# Side-chain substitutions in a minibinder against a putative HTH transcriptional regulator

The target is a putative HTH transcriptional regulator from Pseudomonadota, possibly a single domain of the protein.

Target sequence: MGGNPLGAIKGIVDQYVVAFMNAGIAQEDAIFLGIRDSDRSIVGVQLQPQDCDELRRIVTERLHQIVPPIAPTSYRIELHPVSNGFAPIDDLFVVEVRVPSVRRTLLFATGGQEVYVKTDAGKRKLSAIELQQELIQRLGIDPVL

Starting binder sequence: DSLRDILRRRVREFLRREAGDLEVEMTISPAVVLNDDDDSGSTHYVVIVTVFSDDRERVRRFFERLERFLERLADELGIDRSRLNLIHDRKPR

Binding was never measured, and every structure and outcome described here is a computational prediction.

## Round 1: E71I and I87V

With E71I and I87V, the predicted hold of the binder on the target tightens. In the binder's second helix, I71 gives up the glutamate's salt bridge to target R40 but still lies against that residue, whose long aliphatic stem can suit a nonpolar neighbour. In the third strand, the smaller V87 keeps contact with target H80 and withdraws from F32 and V94. Binder R81 also gains a backbone hydrogen bond to target R40. Neither substitution can be credited alone, and both pass into the incumbent, the best design so far.

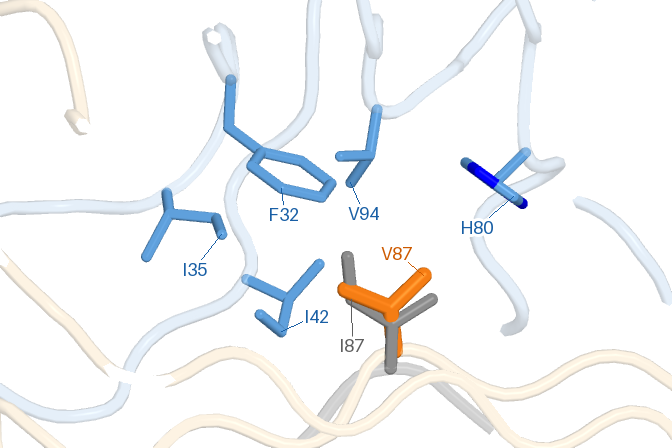
I87V is shown with target F32, H80 and V94, with the old side chain in gray, the new one in orange and target residues in blue. In every panel, a dashed line is a polar contact in that particular model; the text goes by what most predictions agree on, which may be fewer bonds.

## Round 2: N85S

When N85S is introduced, the modelled complex is much weaker. The asparagine in the binder's third strand rests against target I35, which the shorter serine only grazes. Binder E67 and I71 also lose their contacts with target R40, suggesting that N85 helps to seat the neighbouring part of the interface. The asparagine is retained.

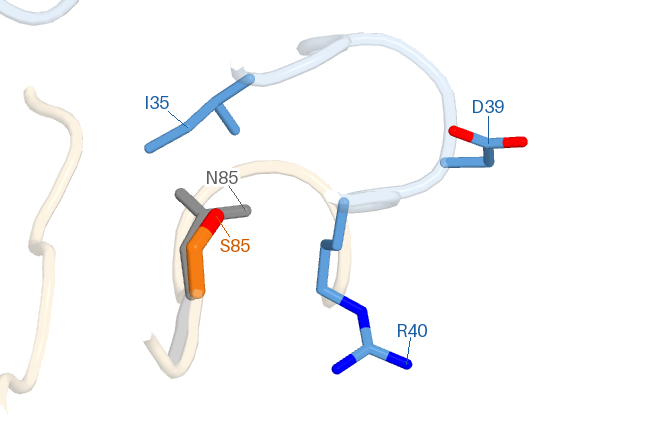
N85S is shown with target I35, D39 and R40.

## Round 3: D39N and L86E

For predicted binding to the target, the combination of D39N and L86E is strongly detrimental. Binder loop residue 39 keeps its contact with target I12 and adds A8. In the third strand, E86 forms a salt bridge with target R40, which the leucine scarcely reached, but binder E67 and I71 lose their hold on that arginine. The new glutamate may draw R40 away from its existing partners, although the effect of D39N cannot be separated. Both are discarded.

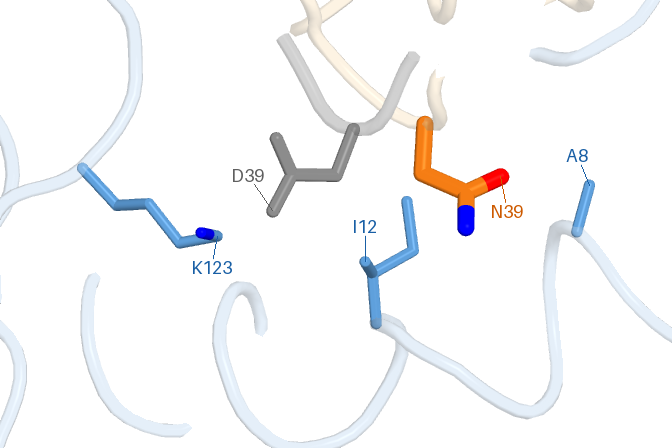
Binder D39N is shown with target A8, I12 and K123.

## Round 4: D39F and L84D

With D39F and L84D in place, the binder is predicted to underperform the incumbent by a wide margin. Previously, binder D39 lies against target I12, and the backbone of L84, in the third strand, hydrogen-bonds to target R40. The variant cannot be placed reliably on the target, so its contacts are unknown. A bulky ring in the loop or a charge replacing a hydrophobic strand residue could each be disruptive, and neither is kept.

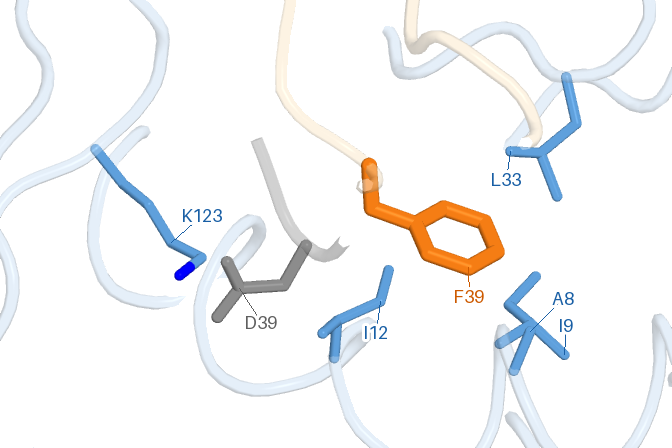
Binder D39F is shown with target A8, I9, I12 and L33.

## Round 5: R60M

With R60M, the computed hold on the target is essentially unchanged. Arginine and methionine at this position in the binder's second helix both lie against target G85. The contact seems to need only a long side chain, with little contribution from the charge. The incumbent keeps R60.

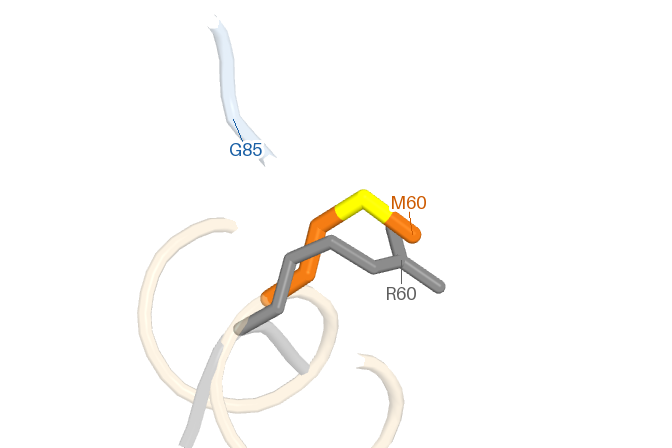
R60M is shown with target G85.

## Round 6: V32I and D36P

When V32I and D36P are introduced, the predicted complex is about as stable as before. In the binder's first strand, I32 reproduces the valine's contacts with target Y16 and F20 and its backbone pairing with A30 and F32. Loop residue 36 merely exchanges a glancing contact with target M1 and G2 for one with A8. Neither substitution is adopted.

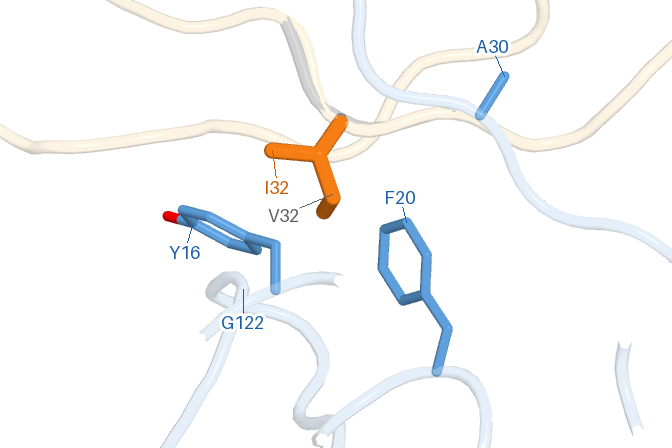
V32I is shown with target Y16, F20 and A30.

## Round 7: L34P and L84F

For binding to the target, L34P together with L84F is predicted to be severely detrimental. L34, in the binder's first strand, sits among target I12, Y16, I31 and L33 and pairs through its backbone with F32. Proline lacks an amide hydrogen and fits poorly in strands, so it could spoil both roles. The larger F84 might also disturb the backbone bond from that position to target R40. No dependable binding geometry emerges to distinguish these possibilities, and both leucines remain.

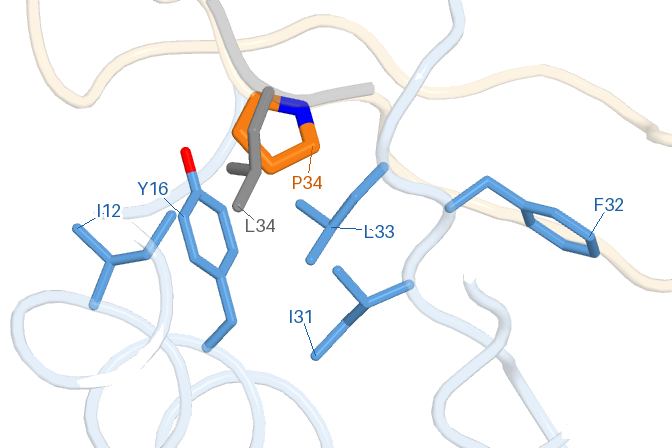
L34P is shown with target I12, Y16, I31, F32 and L33.

## Round 8: D36E

With D36E in place, the binder appears in the prediction to match the incumbent. The longer acid only brushes target M1 and G3, much as the aspartate brushed M1 and G2. A new contact between binder V46 and target I35 brings no evident benefit. Like the earlier proline, the glutamate suggests that this loop position is permissive, and it is not carried forward.

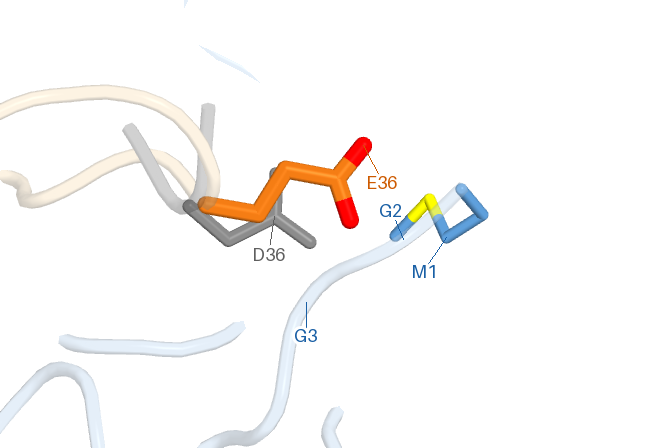
D36E is shown with target M1, G2 and G3.

## Round 9: L34V and L70N

With L34V and L70N, the modelled hold on the target loosens sharply. Valine suits a strand but may be too short to fill the leucine's site around target I12 and Y16. L70 has only marginal contact with target R40, so a polar replacement might instead harm the packing of the binder's own second helix. Both explanations are tentative because the variant's position on the target is uncertain. The pair is rejected.

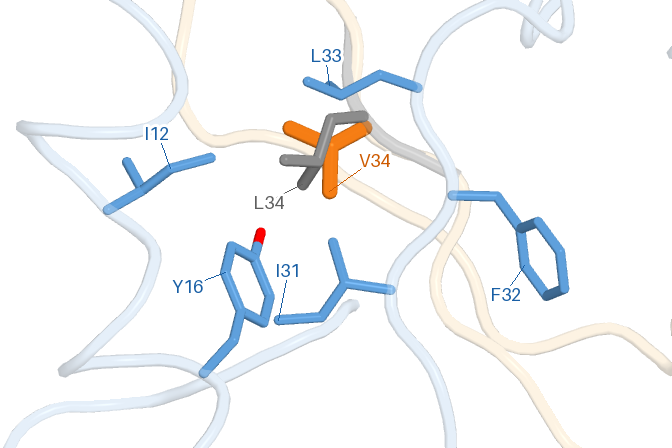
L34V is shown with target I12, Y16, I31, F32 and L33.

## Round 10: V32I

When V32I is introduced alone, the computed complex is no different in strength to any appreciable degree. Contacts with target Y16 and F20 and backbone bonds to A30 and F32 all persist. The site evidently accepts either β-branched hydrophobic residue without rewarding the extra carbon, and the valine stays.

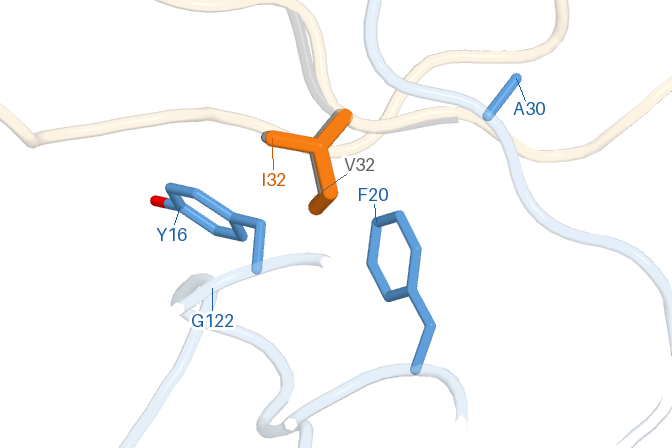
V32I is shown with target Y16, F20, A30 and G122.

## Round 11: E67F

For predicted binding, E67F is highly detrimental. The glutamate in the binder's second helix forms a salt bridge with target R40, whereas the phenylalanine makes only slight contact. This single substitution supports the inference that R40 needs an acidic partner at this position, a pairing that also disappeared in rounds 2 and 3. E67 is retained.

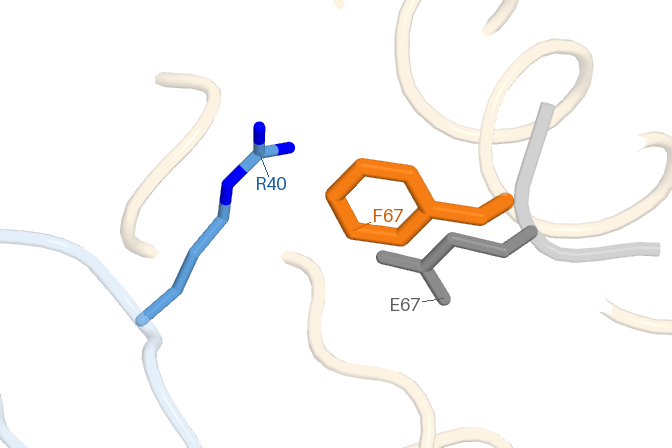
E67F is shown with target R40.

## Round 12: P30Q and D89F

With P30Q and D89F in place, the binder is expected to underperform the incumbent. In its first strand, Q30 pairs with the backbone of target A30, where the proline made only light contact. In its third strand, F89 lies against target H80, whereas the aspartate met P81. Polar contacts appear elsewhere, including a salt bridge from binder R4 to target D29, but binder N85 and V87 lose target I35 and H80, respectively. The ring may displace the third strand, although its effect is not isolated. Neither change is kept.

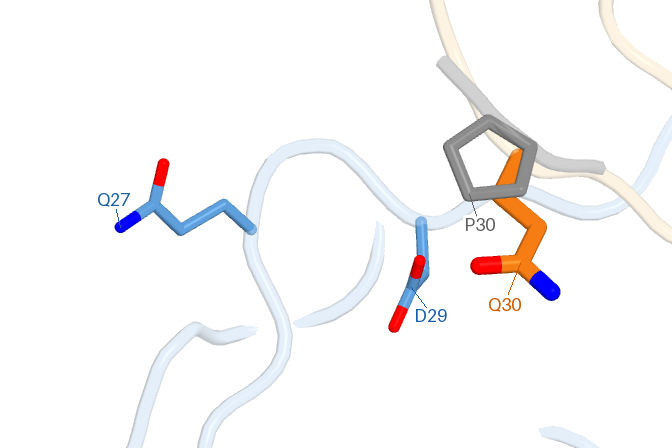
P30Q is shown with target Q27 and D29.

## Round 13: T27R

With T27R, the predicted hold of the binder on the target tightens greatly. The threonine in the first strand has no consistent contact with the target. Arginine reaches across to form salt bridges with target E78 and E96 and lies against R98, the acids presumably outweighing repulsion from that like charge. Binder P30 also gains a backbone hydrogen bond with target A30. The variant becomes the incumbent.

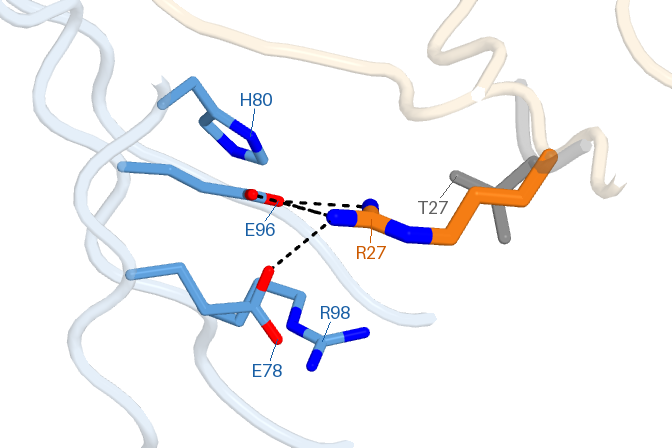
T27R is shown with target E78, H80, E96 and R98.

## Round 14: S29F

When S29F is introduced, the modelled complex is far weaker. The serine in the binder's first strand lightly contacts target A30, F32 and E96, while the phenylalanine presses against D29, A30, F32 and R98. Despite this added contact, binder P30 loses its backbone bond to target A30, and binder D89 leaves target P81. The ring probably wedges the paired strands apart, and S29 is kept.

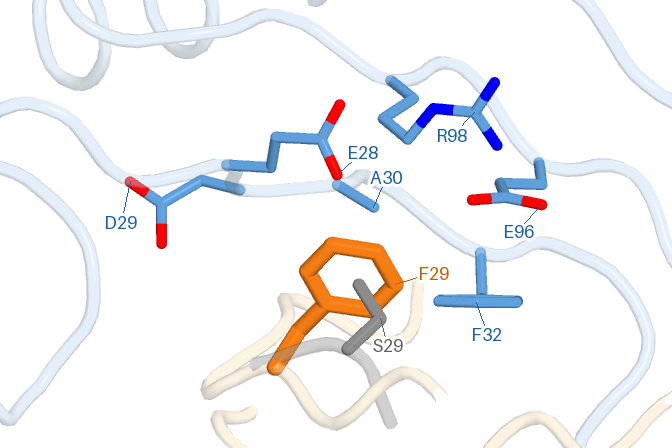
S29F is shown with target D29, A30, F32 and R98.

## Round 15: D37E

For predicted binding, the binder substitution D37E is approximately neutral. Neither acid at this loop position makes a lasting contact with the target, so lengthening the side chain has little to act on. The incumbent stands.

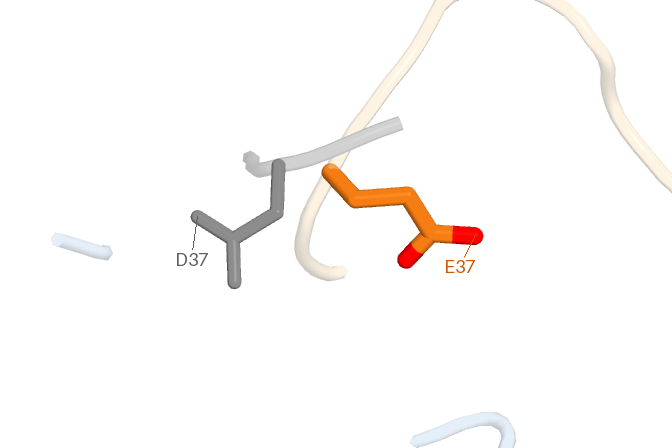
Binder D37E is shown with no target residue near enough to be drawn.

## Round 16: R4Y and P30N

With R4Y and P30N in place, the binder is predicted to outbind the incumbent. In the first helix, Y4 rests against target Q27, where the incumbent's arginine has no stable contact. N30 preserves the proline's contacts with target Q27 and A30, adds backbone pairing with E28 and hydrogen-bonds to D29. Binder S29 now bonds to the backbone of target E28 and contacts F32.

Restoring an amide hydrogen at position 30 plausibly extends the strand pairing. However, Q30 also supplied one in a pair that fared worse, and the share due to Y4 is unknown. Both substitutions are carried forward.

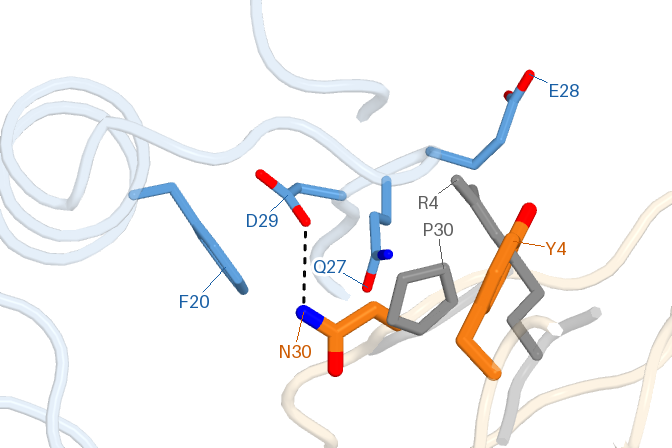
P30N and R4Y are shown with target F20, Q27, E28 and D29.

## Round 17: L70I and S82L

With L70I and S82L, the computed hold on the target loosens markedly. Binder loop residue S82 hydrogen-bonds to the backbone of target D37 and lies against target D39. Leucine, lacking a hydroxyl, keeps neither contact and only skims R40, while I70 loses even its faint contact with that arginine. Binder D80 and R83 find new hydrogen bonds, but E67 and R81 release target R40, and V46 leaves target I35. The region appears to rearrange, through either substitution or both, and the pair is discarded.

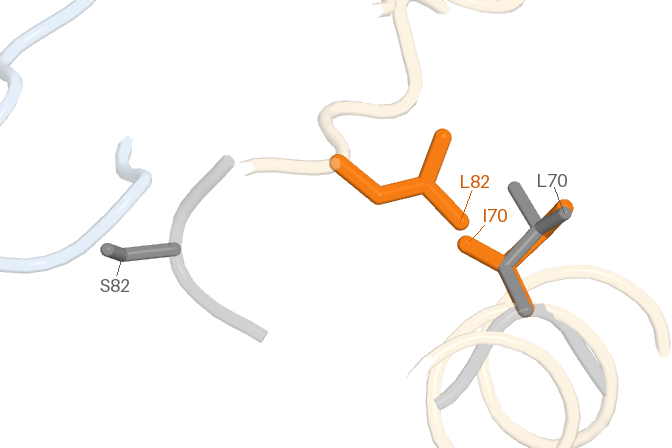
S82L and L70I are shown with the old binder laid onto the new pose and no target residue near enough to be drawn.

## Round 18: R27Y and L70M

When R27Y and L70M are introduced, the predicted complex is weaker. Binder Y27 hydrogen-bonds to target E96 and lies against E96 and R98, but cannot reproduce the salt bridges to E78 and E96. M70, like the leucine, scarcely meets target R40. Binder S29 shifts its hydrogen bond from target E28 to E96, and binder G41 loses its backbone bond to target Y16. Loss of the positive charge is a likely cause, consistent with round 13, although M70 may contribute. Neither is adopted.

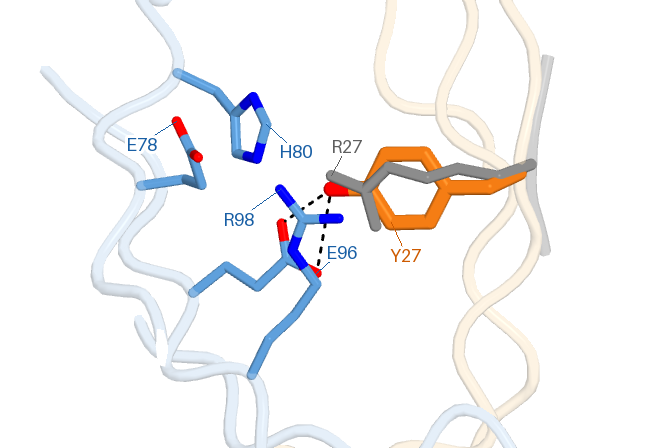
R27Y is shown with target E78, H80, E96 and R98.

## The resulting design

The best design overall is that of round 16, which carries R4Y, T27R, P30N, E71I and I87V. It is predicted to bind far better than the starting design, with a confidently modelled interface.

Final binder sequence: DSLYDILRRRVREFLRREAGDLEVEMRISNAVVLNDDDDSGSTHYVVIVTVFSDDRERVRRFFERLERFLIRLADELGIDRSRLNLVHDRKPR

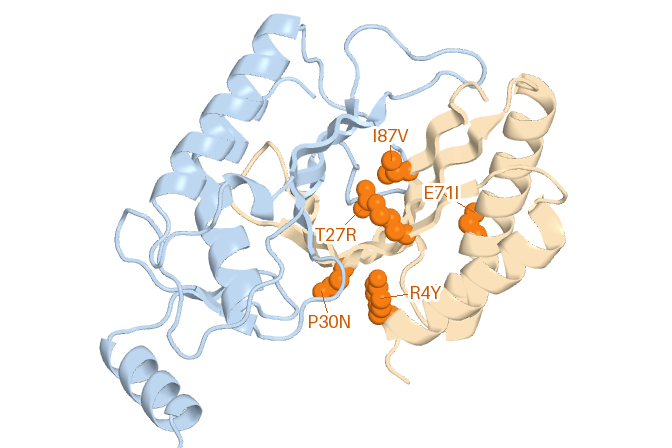
The whole final complex is shown with the target in pale blue, the binder in pale orange and the side chains that differ from the start as orange spheres.

## What the target asks of a binder

The predictions favor a first binder strand that pairs with the backbone of target E28, A30 and F32. Along it, they favor arginine at 27 for target E78 and E96, a small residue at 29, and valine or isoleucine at 32 against target Y16 and F20. Leucine at 34 suits the hydrophobic site around target I12, although its replacements were tested only in pairs. Asparagine at 30 and tyrosine at 4 are favored together near target Q27.

Target R40 is the other focus. The predictions favor glutamate at binder position 67 as its partner, with asparagine at 85 against target I35 and, less certainly, serine at 82 beside target D37 and D39. I71 against target R40 and V87 against target H80 are favored as a pair. Binder positions 36, 37 and 60 tolerate the replacements tried, without gain.

The predictions argue against aromatic bulk at binder positions 29 and 67 and against shortening N85 to serine. On the weaker evidence of paired substitutions, they also discourage a competing acid at 86, phenylalanine at 89, and replacing binder D39, L70 or L84. Added contacts do not appear to compensate for disturbing the strand pairing or the salt bridge from E67 to target R40.